# Side-chain substitutions in a minibinder against an ArsR family regulator

The target was an ArsR family transcriptional regulator from Mycobacteriales, possibly a single domain of it: MSGREELLDLADRWAGLFKLLGDPTRLRLLAVMHHRAPGTATVTDLAEATGVRVATASAALRAMEAAGVVSGERVGREVRYTLDNSRIHDVLHHVGFSHDSYSHESLD

The starting design was a minibinder of 85 residues: SQEEIRSIQYSIRKLQELREIAQKFLRLAQEQLAKDEREAGEDPTEEDKAFMAWLKEQIKLFKGAISPFSAGIAFTKANLAVAKS

Modelled complex:
Amino acid sequence: MSGREELLDLADRWAGLFKLLGDPTRLRLLAVMHHRAPGTATVTDLAEATGVRVATASAALRAMEAAGVVSGERVGREVRYTLDNSRIHDVLHHVGFSHDSYSHESLD
Amino acid sequence: SQEEIRSIQYSIRKLQELREIAQKFLRLAQEQLAKDEREAGEDPTEEDKAFMAWLKEQIKLFKGAISPFSAGIAFTKANLAVAKS
């Protein structure tokens, strides 16, 4: 694959994600979700942990859900969010981690 | 708890992997741009101009992501330190 072709491929896979996550609020939300048990963090919990307004957290979480980075599950009147590793995992497979060039312990 | 610690460590690793992808793209893009500028000289084709312009925009995008990811990793490492205390 030529250098131009590799760059086009990497941008096709990742530019949207980095455009989405090049935001301090979104990254703080992501970081908090990662250390919580899956499906335990509500929008209110995440807003409090990151120091943002609930409306701001809700908008960021919906944007990240639409991009496939997080998944929301409705539990009663609340939505609980977890990190969805499928997009990250797909890229790791395509950039060669899946062919065992590295110790590929489950990171999901 | 040990479960909480493992979960936070997992989060740090995932954020580091994403930052590494951005750093890889940035390195390759800067190398390719320098190569393209040398080969085009003073009279680039329209296709070369378009690709080099696209590269510059991608460099800006990926470079702009590095600092937020570094901050996110630092934030998560602070959470790890609290969990271990």
């Amino acid at each position: 694959m030529s250098g131009r072709e590799e760059l086009l491929d990497l941008a096709d896979r990742w530019a949207g994600l980095f455009k989405l996550l090049g935001d301090p609020t979104r990254l703080r939300l992501l970081a908090v979700m990662h250390h919580r048990a899956p499906g335990t963090a509500t929008v209110t919990d995440l807003a409090e942990a990151t120091g943002v307004r609930v409306a701001t957290a809700s908008a960021a979480l919906r944007a990240m859900e639409a991009a496939g980075v997080v998944s929301g599950e409705r539990v009663g009147r609340e939505v609980r969010y977890t990190l969805d590793n499928s997009r990250i995992h797909d890229v790791l497979h395509h950039v060669g981690f899946s062919h065992d060039s590295y110790s590929h312990e489950s990171l999901d | 708890s040990q479960e909480e610690i493992r979960s936070i460590q997992y989060s740090i690793r995932k954020l580091q992997e994403l930052r590494e992808i951005a750093q890889k793209f940035l390195r390759l893009a800067q190398e390719q741009l320098a190569k393209d500028e040398r080969e085009a000289g003073e009279d680039p084709t329209e296709e070369d101009k378009a690709f080099m312009a696209w590269l510059k925009e991608q460099i800006k995008l990926f470079k702009g992501a590095i600092s937020p990811f570094s901050a996110g990793i630092a934030f998560t490492k602070a959470n790890l330190a609290v969990a271990k205390s």

In the starting model, two binder helices lay against a largely hydrophobic, helical stretch of the target that included Leu7, Leu10, Ala11, Trp14, Ala15 and Phe18. The target's charged Arg4 and Glu6 marked one end of this strip, with Lys19, Leu21 and Leu27 toward the other. Outlying contacts reached target Val32, His34, His35 and Leu107.

Every structure and every effect on binding described here was computed, with nothing measured at the bench. Each mutant was made from, and compared with, the working design, meaning the best sequence up to that point.

1. The substitution p.Leu61Asp, in the binder's second helix, left predicted affinity about the same. The leucine had rested against target Ala15 and Lys19, whereas the aspartate touched only Lys19. The binder shifted, bringing its Leu15 to target His94 while losing other contacts, including the salt bridge from its Asp48 to target Arg4. An acid beside a lysine is reasonable chemistry, and the gains and losses may have cancelled. The starting sequence remained the working design.

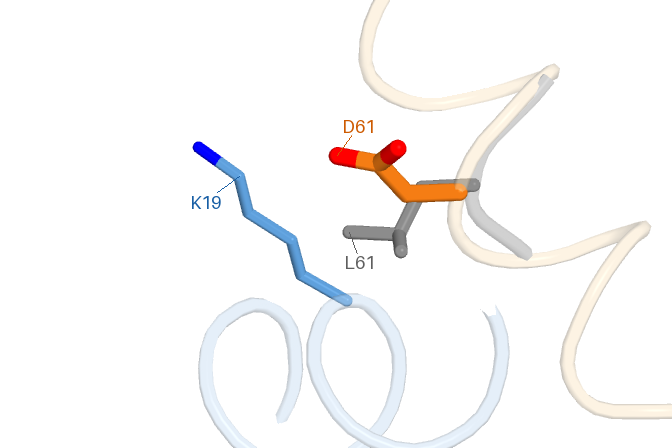
The p.Leu61Asp site beside target Lys19, with the old binder laid onto the new pose, the old side chain in gray, the new one in orange and the target residue in blue. Each close-up shows one of several predicted models, with close polar atoms joined by dashes; some don't hold up in repeat predictions, and the text doesn't count them.

2. With p.Phe69Tyr, farther along the second helix, predicted affinity fell sharply. The phenylalanine had nestled among target Phe18, Leu21 and Leu27. The mutant could not be placed reliably on the target, so there were no new contacts to inspect. Tyrosine adds only a hydroxyl, but burying that group among greasy side chains without a hydrogen-bond partner is costly, which may explain the drop. Phe69 stayed.

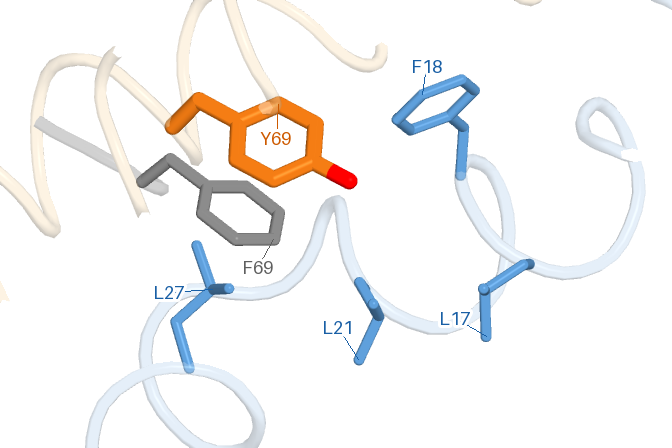
The p.Phe69Tyr site with target Leu17, Phe18, Leu21 and Leu27.

3. This mutant combined p.Asp36Gln in the first helix with p.Phe62Tyr in the second, and predicted affinity decreased. Binder Asp36 had formed a salt bridge with target Arg4, which the neutral glutamine only grazed. Binder Phe62 had touched target Trp14, Ala15 and Phe18, and the tyrosine kept only Phe18. The binder's Phe25 also lost target Leu7 and Ala11, although new contacts formed with target Leu92 and Val95. Poorer packing along the hydrophobic strip was a plausible cause, but neither substitution could be blamed alone, and neither was kept.

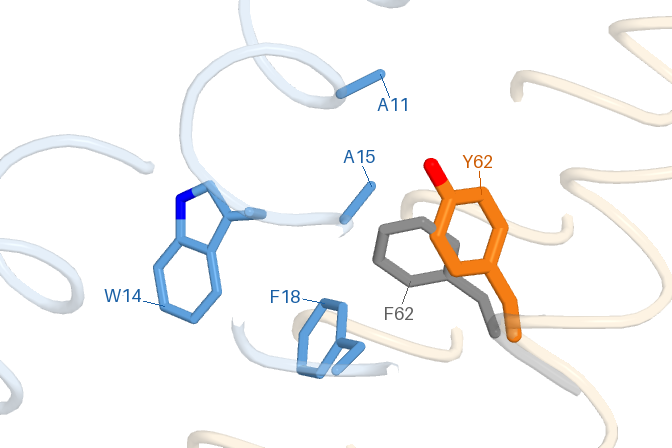
The p.Phe62Tyr site with target Ala11, Trp14, Ala15 and Phe18.

4. Predicted affinity held steady after p.Tyr10Glu, early in the first helix. The tyrosine had leaned on target His34, while the glutamate found no lasting partner. That outlying aromatic contact apparently contributed little, and the working design was unchanged.

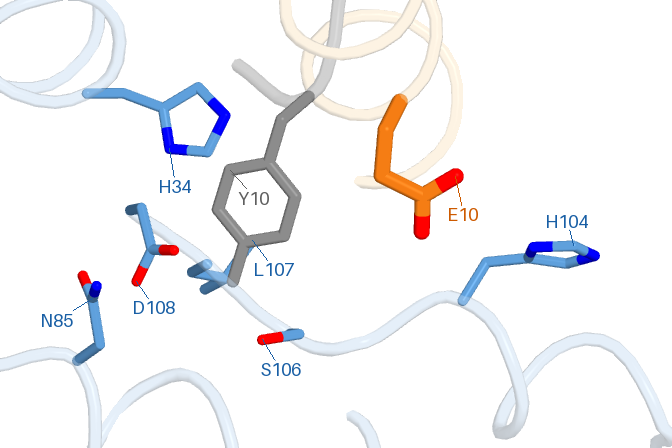
The p.Tyr10Glu site with target residues including His34, Asn85, His104 and Leu107.

5. Pairing p.Arg13Phe in the first helix with p.Leu61Ser in the second made no appreciable difference to predicted affinity. Binder position 13 lost its contact with target Leu107, and the serine retained target Lys19 but not Ala15. As the binder moved, its Ser11 and Leu15 reached target His94 and its Phe69 reached Val95, while contacts with target Arg4, Leu8 and Phe18 were lost. The pair was not adopted, though it again suggested that position 61 did not need to be hydrophobic.

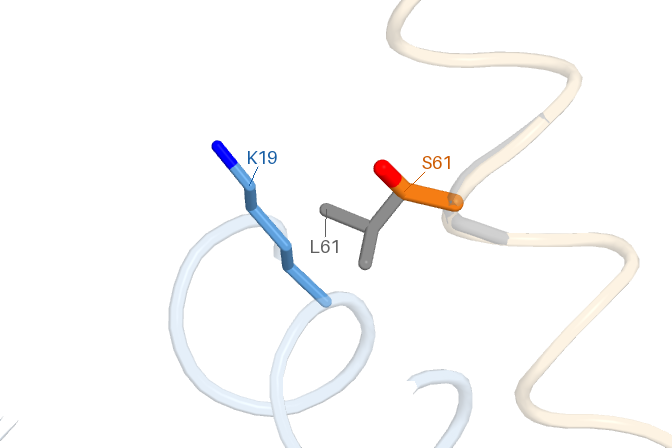
The p.Leu61Ser site beside target Lys19, with the old binder overlaid on the new pose.

6. Late in the second helix, p.Phe75Arg left predicted affinity essentially level. The phenylalanine had touched target Val32, and the arginine made no consistent contact. The binder settled differently, separating its Leu18 from target Phe18. Since exchanging a hydrophobic ring for a charge cost so little, the Val32 contact was probably dispensable. The substitution was set aside.

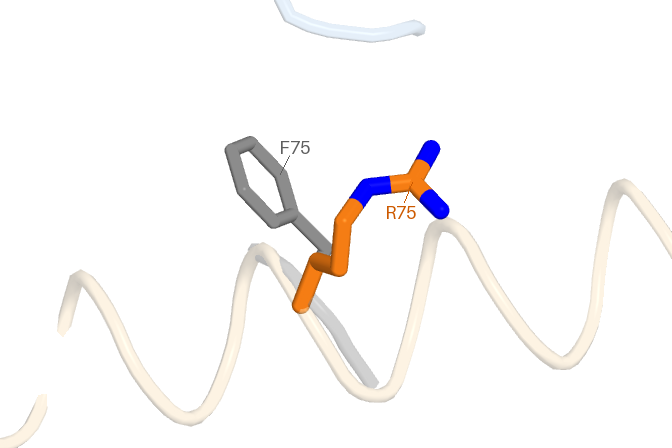
The p.Phe75Arg site, with the old binder laid onto the new pose and no target residue near enough to draw.

7. When p.Phe25Met in the first helix accompanied p.Phe62Tyr in the second, predicted affinity was about unchanged. Binder Phe25 had covered target Leu7, Leu10 and Ala11. In a shifted pose, the methionine reached target Leu10, Ala11, Trp14 and Phe18, while the tyrosine met Leu7 and Phe18, giving up Trp14 and Ala15. Flexible methionine may have helped accommodate the tyrosine, although their separate effects were unknown. The salt bridge from binder Asp36 to target Arg4 also disappeared. Neither substitution was carried forward.

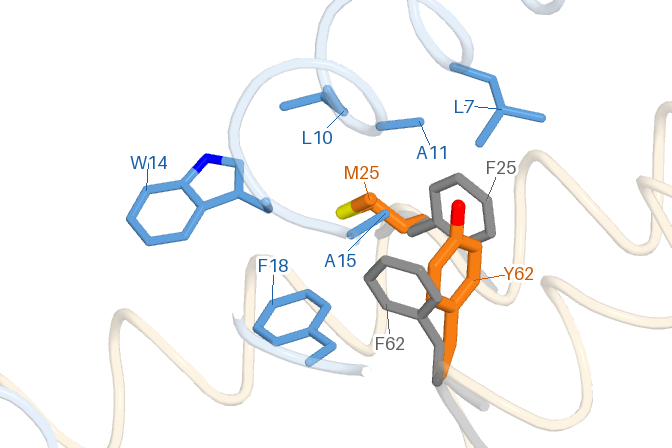
The p.Phe25Met and p.Phe62Tyr sites with target Leu7, Leu10, Ala11, Trp14, Ala15 and Phe18, the old binder superimposed on the new pose.

8. Predicted affinity scarcely moved with p.Asp36Ile, late in the first helix. Isoleucine could not preserve the aspartate's salt bridge to target Arg4 and had no stable contact of its own. Binder Asp48 lost its bridge to Arg4 too, but binder Glu47 formed one. With several acids near this arginine, one could apparently stand in for another. The working design kept Asp36.

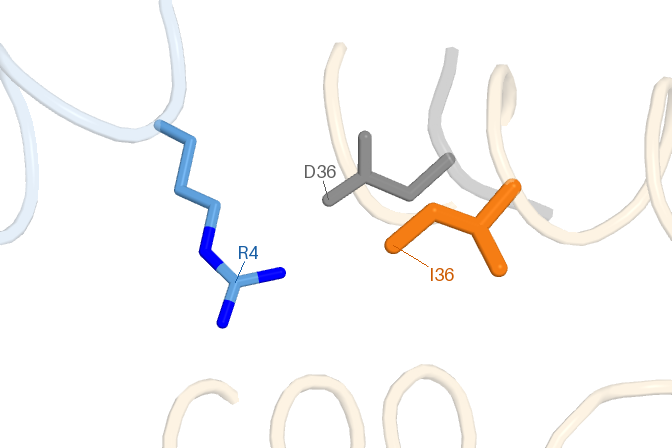
The p.Asp36Ile site with target Arg4.

9. The second-helix substitution p.Ala65Leu brought a large decrease in predicted affinity. The alanine's methyl group had sat against target Phe18, and the leucine mutant yielded no trustworthy model of the complex. The likeliest reading was that binder and target approached too closely here to admit a larger side chain, however well its hydrophobicity matched the surroundings. Ala65 was retained.

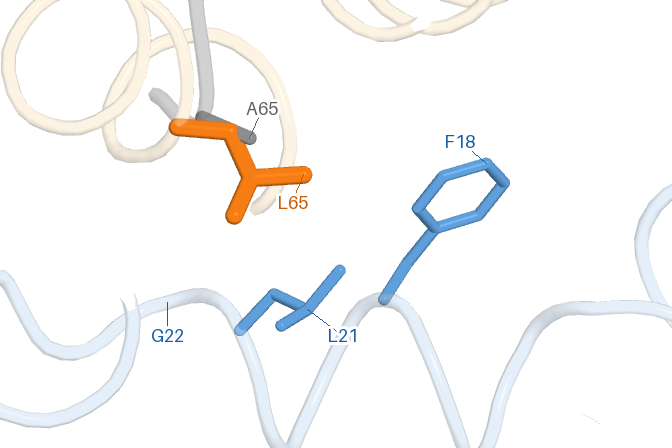
The p.Ala65Leu site with target Phe18, Leu21 and Gly22.

10. With p.Phe62Ala in the second helix, predicted affinity rose. The ring had contacted target Trp14, Ala15 and Phe18, while the alanine only brushed Phe18, so local contacts did not explain the gain. The binder repositioned, however: its Ser11 hydrogen-bonded to target His94, its Leu15 met the same histidine, and its Lys24 lay against target Glu6. Binder Asp36 and Asp48 lost their salt bridges to target Arg4, and binder Leu18 left target Phe18. Removing the ring may have let the helices seat more comfortably, although similar His94 contacts had appeared earlier without benefit. This mutant became the working design.

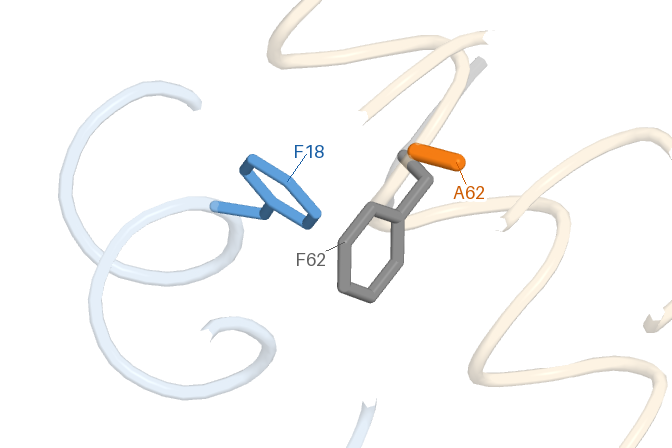
The p.Phe62Ala site beside target Phe18, with the old binder overlaid on the new pose.

11. On that background, p.Phe51Asp, early in the second helix, produced no real change in predicted affinity. The phenylalanine had lain against target Arg4. Aspartate might in principle have paired with that arginine, but it made no persistent contact. Packing at this end of the interface seemed to matter little, and Phe51 stayed in place.

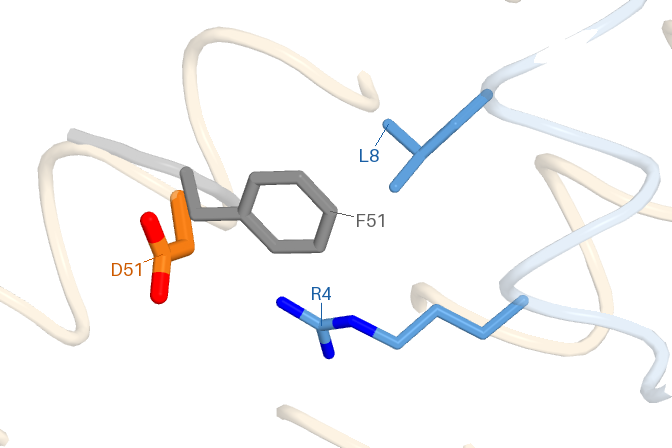
The p.Phe51Asp site with target Arg4 and Leu8.

12. This mutant joined p.Leu61Asp and p.Pro68Phe, both in the second helix, and predicted affinity increased. The aspartate kept the leucine's contact with target Lys19 and added Phe18. The proline had only skimmed target Leu21 and Tyr102, whereas the phenylalanine fitted against Leu21, Leu27 and Val95. Filling that hydrophobic patch, and perhaps relieving the helix of a proline, offered a likely explanation. The neutral result for p.Leu61Asp alone supported this view, but came from a different background and could not settle the credit. Both substitutions entered the working design.

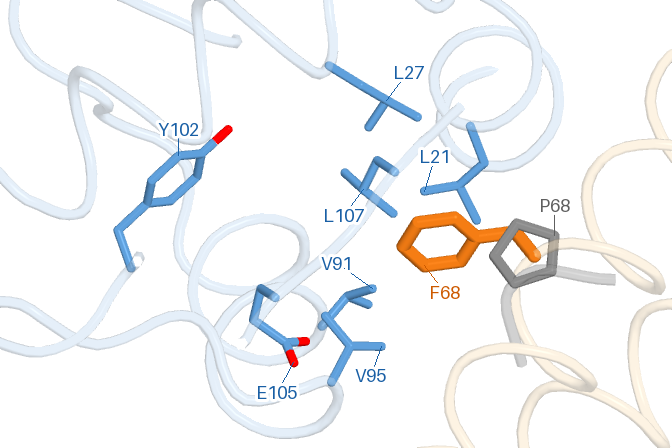
The p.Pro68Phe site with target residues including Leu21, Leu27, Val91 and Val95.

13. After p.Leu28Arg in the first helix, predicted affinity stayed roughly where it was. The arginine preserved the leucine's contacts with target Glu6 and Leu7, presumably through its long aliphatic stem, and added a salt bridge to Glu6. Surface ion pairs often return little more than they cost in lost hydration and flexibility, which may have been the case here. The working design retained Leu28.

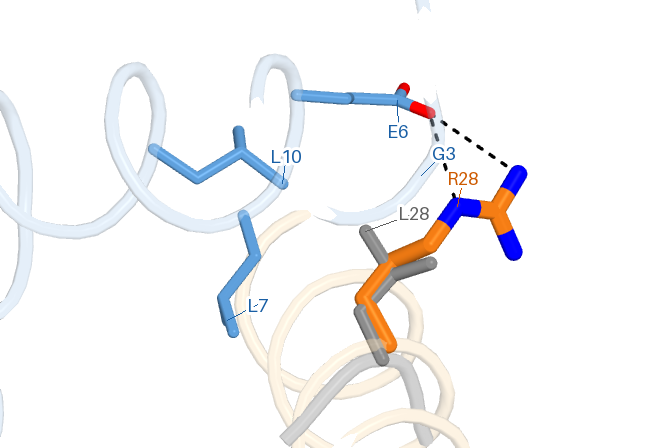
The p.Leu28Arg site with target Gly3, Glu6, Leu7 and Leu10.

14. Combining p.Tyr10Pro in the first helix with p.Gln58Phe in the second made predicted affinity fall steeply. Binder Tyr10 had by now come to rest on target His94, and the proline lost that contact. The glutamine had hardly reached target Ala15, while the phenylalanine pressed against Ala11 and Ala15, and binder Phe25 traded target Leu10 for Ala15. Proline could have disturbed the first helix in a way that glutamate had not, or the new ring could have crowded the interface. This mutant did not separate those possibilities, and both substitutions were dropped.

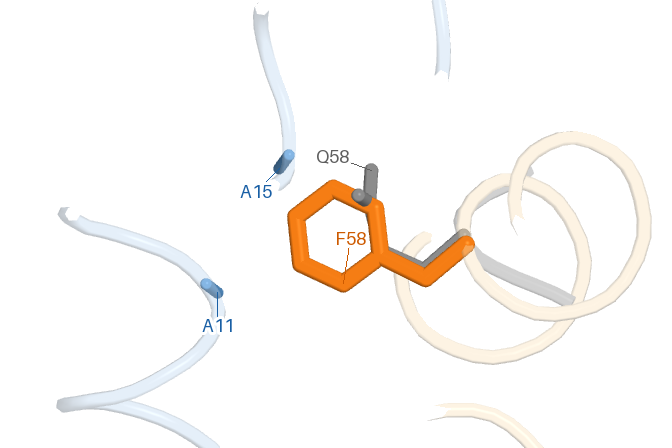
The p.Gln58Phe site with target Ala11 and Ala15.

15. Late in the second helix, p.Thr76Arg gave a rise in predicted affinity. The short threonine had made only glancing contact with target His94 and Val95. Arginine extended along His94, Val95 and the loop residue Gly96, and hydrogen-bonded to the backbone of His94. Backbone carbonyls at the end of a helix often lack partners, so a long, positively charged donor was probably well suited to this spot. Arg76 joined the working design.

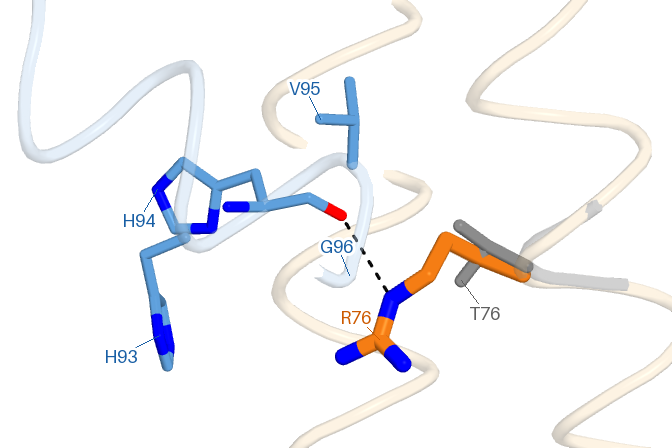
The p.Thr76Arg site with target His93, His94, Val95 and Gly96.

16. At the same position, p.Arg76Trp caused predicted affinity to decrease. Tryptophan still hydrogen-bonded to the backbone of target His94 and touched Gly96, but it lost the arginine's packing against His94 and Val95. Binder Phe68 also parted from target Val91. The hydrogen bond alone therefore seemed insufficient, and arginine's flexible reach or its charge probably mattered as well. Arg76 was kept.

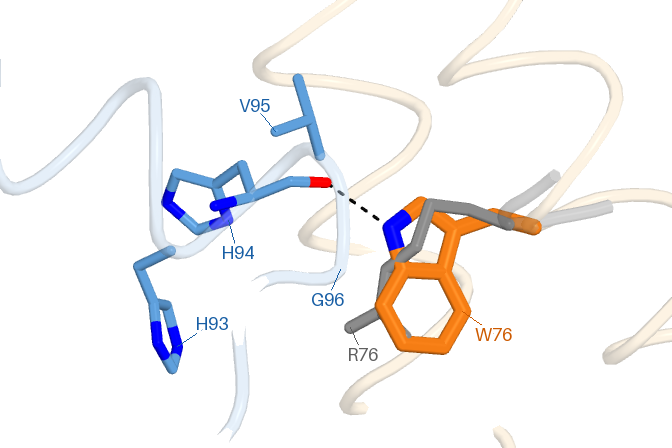
The p.Arg76Trp site with target His93, His94, Val95 and Gly96.

The best design overall was mutant 15, which carried p.Leu61Asp, p.Phe62Ala, p.Pro68Phe and p.Thr76Arg. Its predicted affinity was far above that of the start, and its interface was modelled with confidence.

Its sequence was: SQEEIRSIQYSIRKLQELREIAQKFLRLAQEQLAKDEREAGEDPTEEDKAFMAWLKEQIKDAKGAISFFSAGIAFRKANLAVAKS

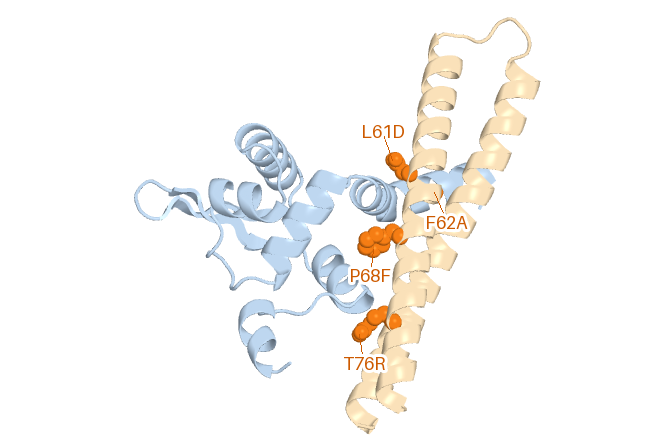
The whole final complex, with the target in pale blue, the binder in pale orange and the side chains that differ from the start as orange spheres.

Against this target, the predictions favored a hydrophobic binder face with side chains sized to the available room. In the best design, binder Leu18, Ile21, Ala22, Phe25, Leu28 and Trp54 covered the target strip from Leu7 to Phe18, although most of these positions were never varied. Beside target Phe18, alanine was preferred at binder positions 62 and 65. Phenylalanines at 68 and 69 between them covered target Phe18, Leu21, Leu27, Val91 and Val95, with the caveat that Phe68 arrived together with Asp61. At position 76, the long, flexible arginine was favored over threonine and tryptophan, engaging the target's His94 region along with binder Tyr10, Ser11, Lys14 and Leu15.

The predictions were more permissive at the edges. Binder position 61 accepted polar side chains beside target Lys19, an added salt bridge to target Glu6 brought no gain, and individual contacts with target Arg4 seemed expendable. The changes to avoid were extra bulk at binder position 65 and a hydroxyl on the ring at 69, along with the pairings of Pro10 with Phe58 and Gln36 with Tyr62.